The target is a bacterial response regulatory domain-containing protein.

Target sequence: MDGKHVVLVGHCGPDSFILTHAVRSAVPDAHVSLNTDEKQLWQSPADLLLVNRVLDGWYEDDSGLRLIREARKRGVPAMLISNFPEAQTEAEQAGASPGFGKSEVRSDKARRAIRSALGLEESGDADA

Starting nanobody, numbered sequentially along the chain: QVQLQESGGGSVQPGGSLTLSCAASGYTFSDLSFGWFRQAPGKENEGVAAIWSSGGRTTYADSVKGRFTISRDNAKDTVYLRMNSLKPEDTAIYYCASARIDSVTGGVSLYWGQGTQVTVSS

Modelled complex:
Amino acid sequence: MDGKHVVLVGHCGPDSFILTHAVRSAVPDAHVSLNTDEKQLWQSPADLLLVNRVLDGWYEDDSGLRLIREARKRGVPAMLISNFPEAQTEAEQAGASPGFGKSEVRSDKARRAIRSALGLEESGDADA
Amino acid sequence: QVQLQESGGGSVQPGGSLTLSCAASGYTFSDLSFGWFRQAPGKENEGVAAIWSSGGRTTYADSVKGRFTISRDNAKDTVYLRMNSLKPEDTAIYYCASARIDSVTGGVSLYWGQGTQVTVSS
């Protein structure tokens, strides 16, 4: 069984490194890739997009929320990575799965959010 | 295959300093990004610092900003973590990690060292 494909959208290199670790801690066999170019974002299937609120890379604009709305239109699961609660609320209203902030990347909240967005909720896994 | 070897761990009193080293081999060093992670007893593994392959862009955990410095020496294929003003809560196993990003697919591969113990106690 091939693992899930998680795409890190618009993150700087050091943050992408830390986020890759978080994704693989949550889903050990996940395939993680970094996207920095909007033209290439939609060319490959993804099971989940982790979208930075302020995009770093070659995008139409720097808005992660715009890409959340685009992911919804395309039926691609996505969440926003932001410490701003209002931004997270706006992303969820646009159809995103609940996201987390960079300050929470090590948390059980982040792990559960990633697994839930991928449809990997498991009974009895409350402590991890 | 990227291979990483940490060194420089040890015991130090609060307020002291240590420098960790991570020697890398098995791939073009200048194309790799590196990070230091740590795991304290009973805690989750946390990212401490990272340094990007191009331009030397860095990031730090809030708990270590101003005290820790990540750097790289491309001539020696080595990454460093200089740790100053050490506190008991810095006690952990410190791991060097590297990221290789495939230029065609964007795929991220992570490689890990074996870890080196840092103990801060009076």

All structures and binding outcomes here are computed, with designs judged by their predicted interfaces and nothing measured.

## Candidate 1: A50V, L110E

The binder's Ala50, in CDR2, rests against target Pro14, while Leu110, in CDR3, lies across Phe17, Thr20 and His21 on a target helix. The two swaps together are predicted to hurt binding, so the starting design remains the incumbent.

The model cannot place this variant reliably. Trading leucine's hydrophobic contacts for a charge may be costly in this setting, but neither swap can be blamed separately.

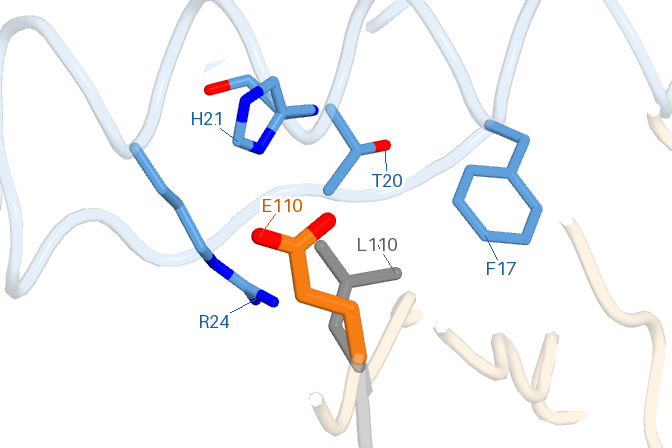
L110E beside target Phe17, Thr20, His21 and Arg24, with the old side chain gray, the new one orange and target residues blue. In every panel, a dashed line is a polar contact in that particular model; some don't hold up in repeat predictions, and the text doesn't count them.

## Candidate 2: A97E

Ala97 of the binder's CDR3 sits against target Phe17. With A97E, the binder is expected to hold the target less firmly, and the swap is dropped.

No dependable binding geometry emerges. Glutamate is longer than alanine and costly to strip of water, so it probably fits poorly against an aromatic ring.

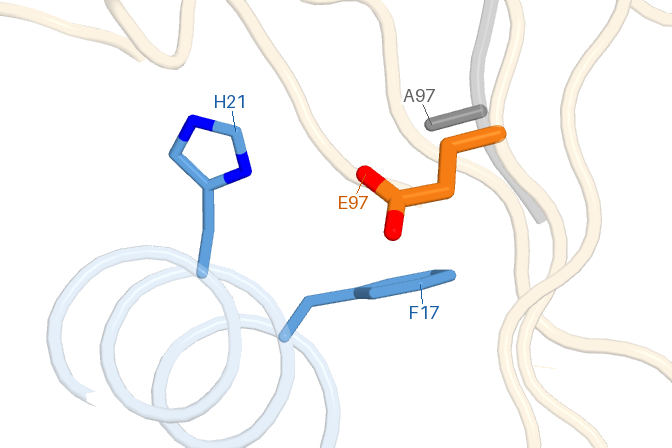
A97E with target Phe17 and His21.

## Candidate 3: A50H, V108R, L110V

Binder Ala50 touches target Pro14, and binder Leu110 covers Phe17, Thr20 and His21. CDR3's Val108 contacts target Thr20, Val32 and Ser33, and its backbone hydrogen-bonds to Arg24 and Val32. The modelled complex bearing all three swaps is likely looser than the incumbent's, and none is kept.

Its arrangement is uncertain. Histidine and arginine put polar bulk at nonpolar contacts and valine shortens position 110, so any of them could contribute.

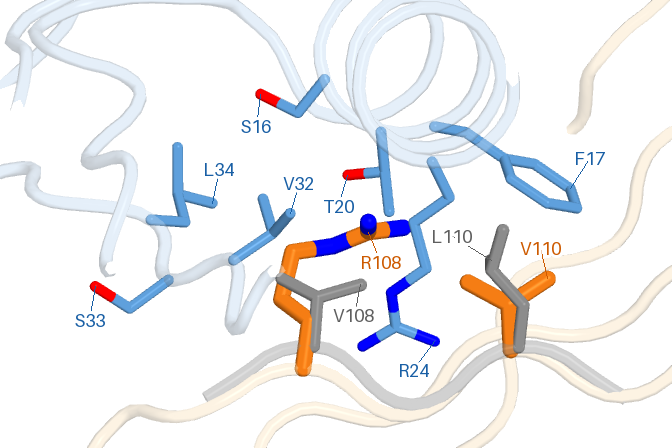
V108R and L110V overlaid on the incumbent's pose, near target Phe17, Thr20, Arg24 and Val32.

## Candidate 4: A97S, A99H

The CDR3 residues Ala97 and Ala99 both meet target Phe17. This variant is predicted to bind less strongly than the incumbent, which stays.

There is no trustworthy structure to inspect. Both swaps add polarity around the phenyl ring, which may prefer hydrocarbon neighbours.

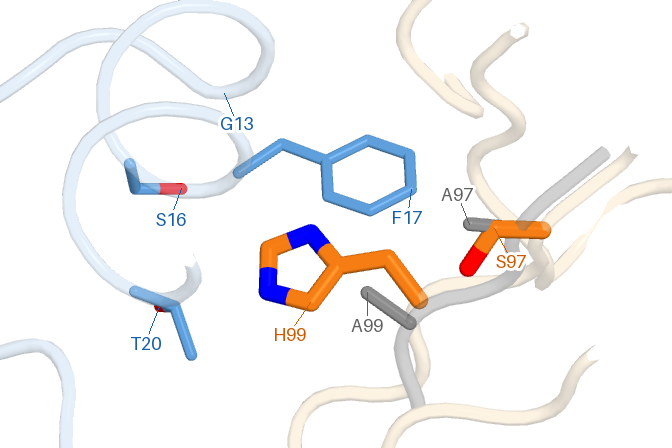
A99H and A97S with target Gly13, Ser16, Phe17 and Thr20.

## Candidate 5: G35E

Gly35, in the binder's CDR1, only grazes target Phe17. G35E hurts computed binding and is discarded.

The binder finds no well-defined position. A charged side chain where there was none plausibly crowds the space beside the ring.

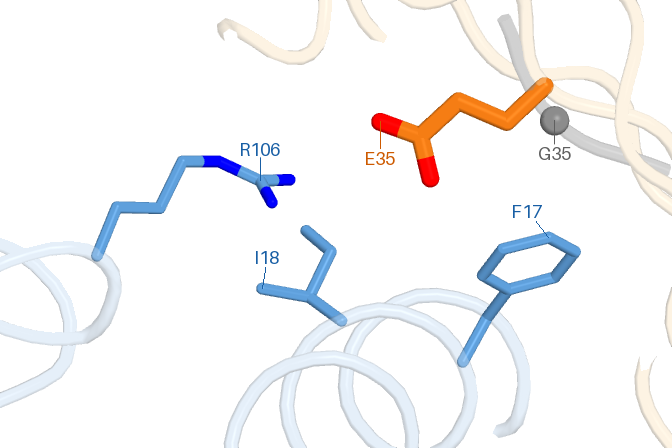
G35E with target Phe17, Ile18 and Arg106.

## Candidate 6: S33P, A99L, L110E

In the binder, Ser33 of CDR1 brushes target Phe17, Ala99 rests on it, and Leu110 spans target Phe17, Thr20 and His21. With these swaps, the binder is predicted to hold the target more firmly, and it becomes the incumbent.

The binder shifts on the target. Pro33 and Leu99 both press against Phe17, while Glu110 keeps the Thr20 contact and forms a salt bridge with target Arg24. Binder Ile101 and Val108 also gain contact with target Leu34.

L110E was part of the loss in candidate 1, so its company seems to matter. Perhaps proline and leucine take over the covering of Phe17, freeing position 110 to pair with arginine, though no swap is isolated here.

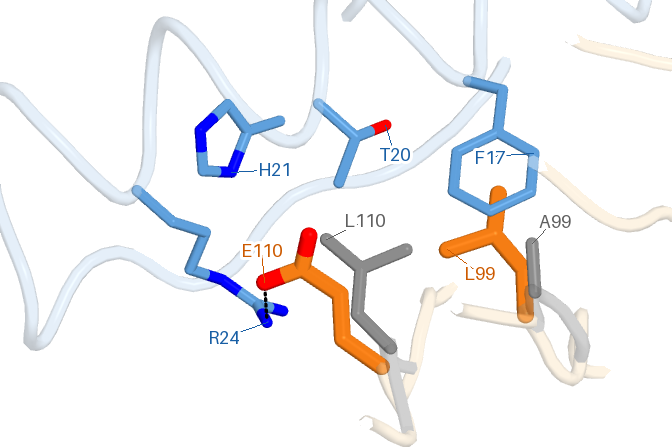
L110E and A99L with target Phe17, Thr20, His21 and Arg24.

## Candidate 7: R57V, E110F

CDR2's Arg57 touches target Pro14 and pairs with target Asp56, while binder Glu110 meets Thr20 and pairs with Arg24. The modelled complex with both swaps is likely far looser, so the incumbent stands.

The new contacts cannot be read with confidence. Neither replacement can form a salt bridge, and losing both pairings together may explain the drop.

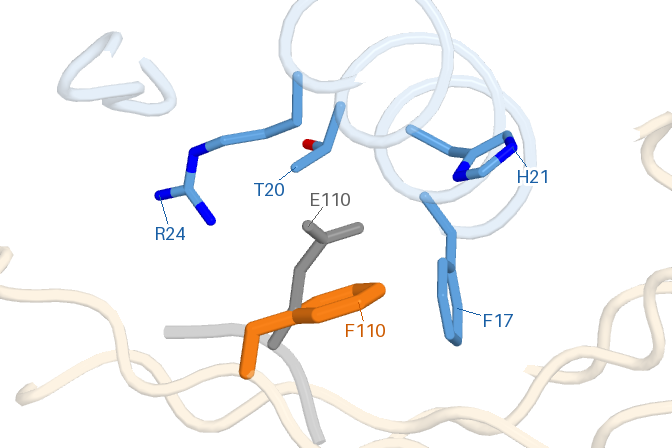
E110F overlaid on the incumbent's pose, with target Phe17, Thr20, His21 and Arg24.

## Candidate 8: A50P, I101V, E110S

Binder Ala50 now contacts target Pro14 and Phe17, CDR3's Ile101 leans on target Leu34, and binder Glu110 engages Thr20 and Arg24. The variant is expected to bind far less strongly than the incumbent and is set aside.

Its placement is unresolved. Proline could distort the strand at position 50, valine has less reach than isoleucine, and serine gives up the charge facing Arg24. Their shares of the loss are unknown.

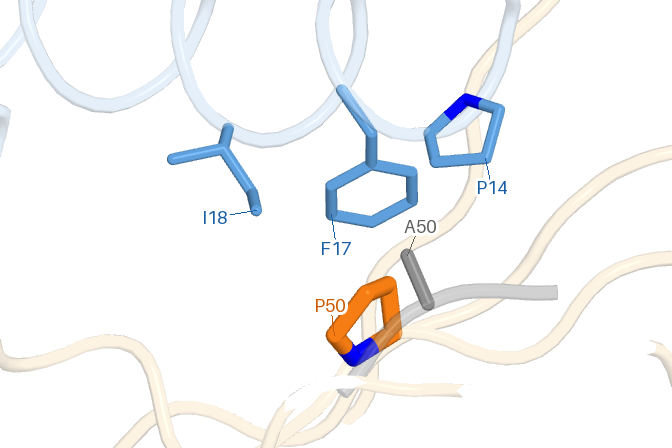
A50P with target Pro14, Phe17 and Ile18.

## Candidate 9: A50V

The methyl group of binder Ala50 lies against target Pro14 and Phe17. Evaluated alone, A50V helps predicted binding and joins the incumbent.

Val50 keeps both contacts and also reaches target Ile18, probably filling a small hydrophobic gap along the helix. The same swap appeared in candidate 1, a reminder that a losing combination can contain a change that is useful in another background.

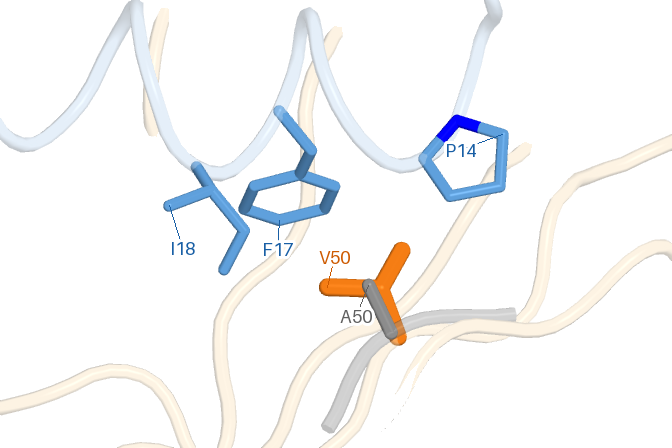
A50V with target Pro14, Phe17 and Ile18.

## Candidate 10: F34N

Phe34, in the binder's CDR1, has only marginal contact with target Phe17. With F34N, the modelled binder holds the target far less firmly, so phenylalanine stays.

No reliable complex results, and so faint a contact does not explain the loss. Phe34 may instead brace the nanobody's core and loops, which a small polar asparagine would do poorly.

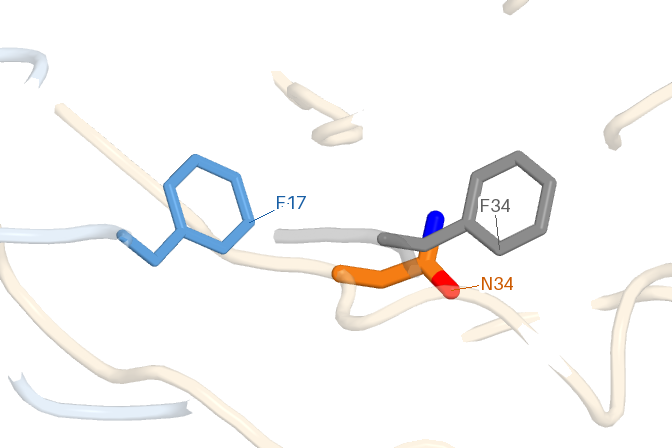
F34N with target Phe17.

## Candidate 11: T59F

Thr59 of the binder's CDR2 sits against target Pro14. The predicted complex bearing T59F is likely tighter than the incumbent's, and the swap is carried forward.

Phe59 now lies on target Ile18. The larger, nonpolar ring probably covers that aliphatic side chain well, extending the hydrophobic patch made by binder Val50.

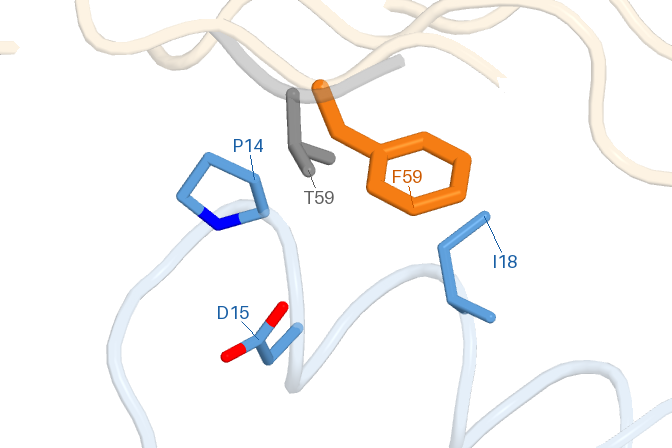
T59F with target Pro14, Asp15 and Ile18.

## Candidate 12: F34L, G106L

Binder Phe34 skims target Phe17, and CDR3's Gly106 shares a backbone hydrogen bond with Leu34 on a target strand. The variant is computed to bind far less strongly than the incumbent, and neither swap is kept.

Binder Leu34 still skims Phe17, while Leu106 keeps the hydrogen bond and adds side-chain contact with target Leu34. These contacts do not account for the loss. Weaker internal support at position 34 or lost glycine flexibility at 106 could be responsible.

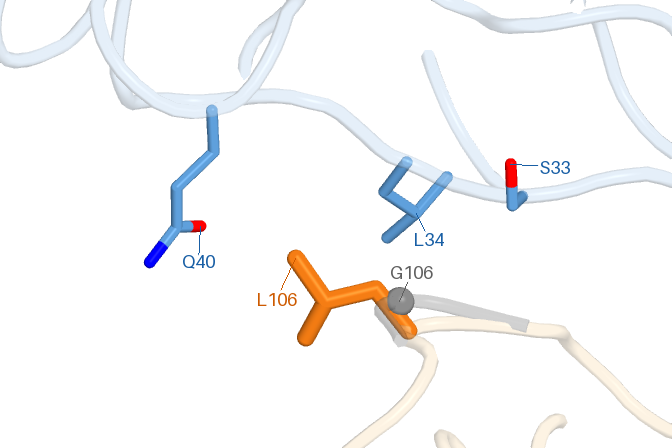
G106L with target Ser33, Leu34 and Gln40.

## Candidate 13: V50A, G106A, G107T

Binder Val50 contacts target Pro14, Phe17 and Ile18. In CDR3, Gly106 bonds to the backbone of target Leu34, and Gly107 lightly meets target Val32 and Ser33. The three swaps are predicted to hurt binding greatly, leaving the incumbent unchanged.

Ala50 retains only Pro14. Binder Pro33 and Trp52 lose Phe17, and binder Asn45 loses its hydrogen bond to target His21. Ala106 and Thr107 keep the glycines' contacts, and binder Val108 gains target Thr20. The grip on the helix seems to loosen, though the smaller residue at 50 need not be the only cause.

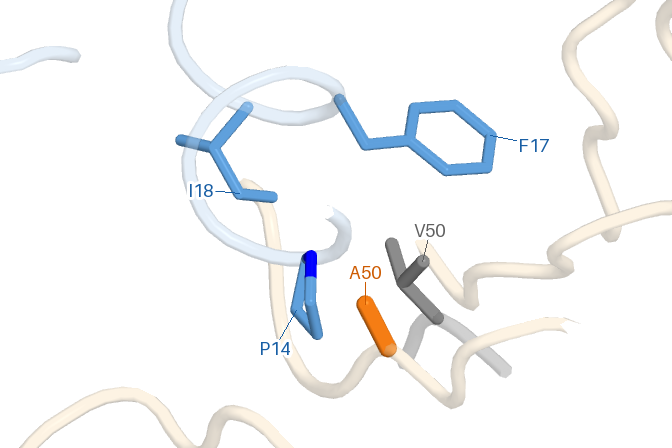
V50A with target Pro14, Phe17 and Ile18.

## Candidate 14: V50Y

Binder Val50 nestles among target Pro14, Phe17 and Ile18. With V50Y, the binder is expected to hold the target far less firmly, and valine is retained.

The model settles on no convincing arrangement. A space that favors valine over alanine is probably still too small for tyrosine.

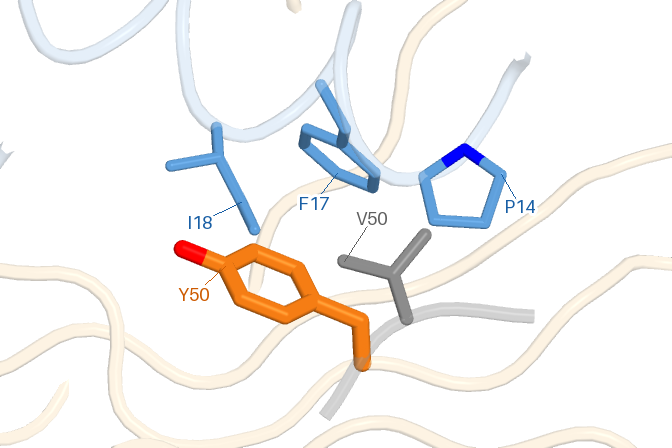
V50Y with target Pro14, Phe17 and Ile18.

## Candidate 15: G107T

Binder Gly107 makes glancing contact with target Val32 and Ser33. The modelled complex bearing G107T alone is likely looser than the incumbent's, so glycine stays.

Thr107 reaches target His31, and binder Asn45 gains a backbone hydrogen bond to target His21. The added contacts leave the loss unexplained. A branched side chain may strain the stretch of CDR3 that pairs with the target strand.

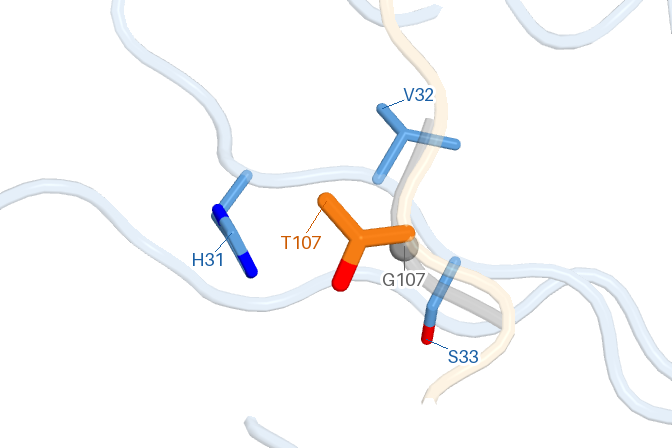
G107T with target His31, Val32 and Ser33.

## Candidate 16: G35V, G107N, E110Y

Binder Gly35 grazes target Phe17, Gly107 brushes target Val32 and Ser33, and Glu110 touches target Thr20 and pairs with Arg24. This variant is predicted to bind far less strongly than the incumbent and is dropped.

Its geometry is too uncertain to interpret. Tyrosine forfeits the salt bridge, and side chains at the two glycine sites may add crowding or strain.

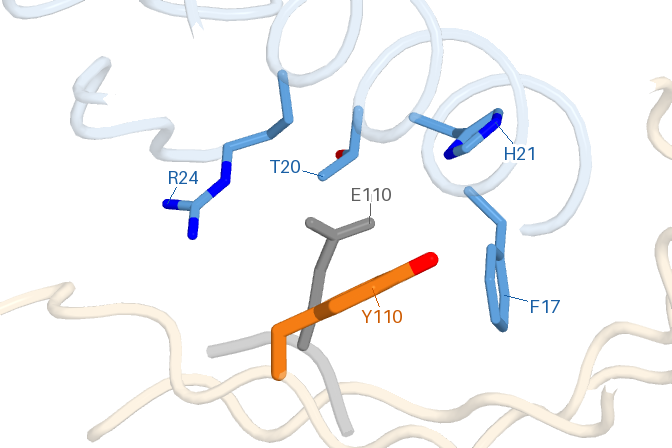
E110Y overlaid on the incumbent's pose, with target Phe17, Thr20, His21 and Arg24.

## Candidate 17: R57G, S109T

Binder Arg57 rests on target Pro14 and forms a salt bridge with target Asp56, while CDR3's Ser109 has no consistent target contact. Together the swaps help computed binding, and the variant becomes the incumbent.

Gly57 loses the salt bridge and hardly reaches Pro14, and Thr109 still lacks a steady partner, so the contacts do not explain the gain. Glycine may relax the CDR2 turn, or threonine may favor an extended CDR3 backbone. The Asp56 pairing appears dispensable here, which suggests that its loss alone does not account for candidate 7.

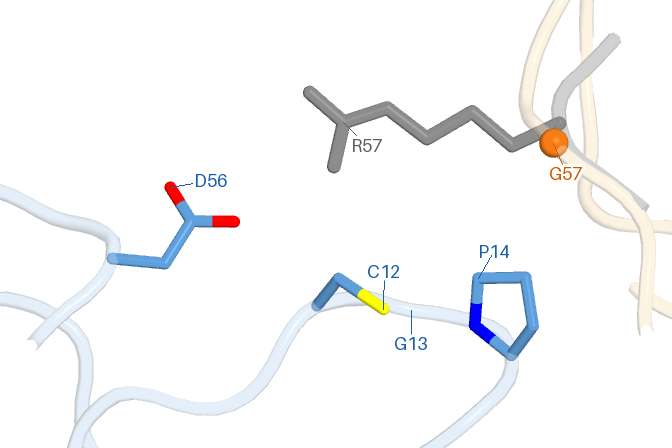
R57G with target Cys12, Gly13, Pro14 and Asp56.

## Final design

Candidate 17 is the best overall, with far better predicted binding than the start and a confidently modelled interface. It carries S33P, A50V, R57G, T59F, A99L, S109T and L110E.

Final sequence: QVQLQESGGGSVQPGGSLTLSCAASGYTFSDLPFGWFRQAPGKENEGVAVIWSSGGGTFYADSVKGRFTISRDNAKDTVYLRMNSLKPEDTAIYYCASLRIDSVTGGVTEYWGQGTQVTVSS

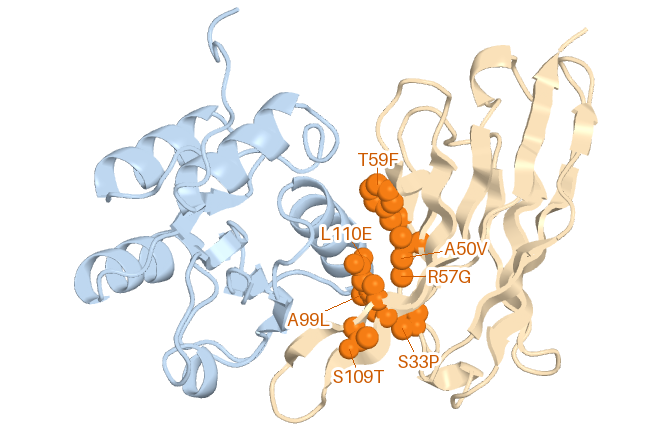
The whole final complex, with the target pale blue, the binder pale orange and side chains that differ from the start as orange spheres.

## What this target wants

The predictions favor a fitted hydrophobic surface around target Pro14, Phe17 and Ile18. Binder Pro33, Phe37, Val50, Trp52, Ala97 and Leu99 surround Phe17, and Phe59 covers Ile18. Size matters at position 50, where valine fares better than either alanine or tyrosine.

Farther along the helix, the favored designs turn more polar. Binder Glu110 pairs with target Arg24, in a combination that includes Pro33 and Leu99. Framework Asn45 and Trp112 meet target His21, and framework Glu46 pairs with target Arg106, though these positions were never varied.

At the target strand, the models favor backbone hydrogen bonds from binder Gly106 and Val108 to Leu34 and Val32, backed by the nonpolar side chains of binder Ile101 and Val108.

The predictions argue against glutamate at binder positions 35 and 97, replacing Phe34, and adding bulk at Gly107. Changes at Gly106 lose too, though they appear only in combinations. An extra contact does not guarantee better predicted binding, particularly when it comes from replacing a CDR3 glycine.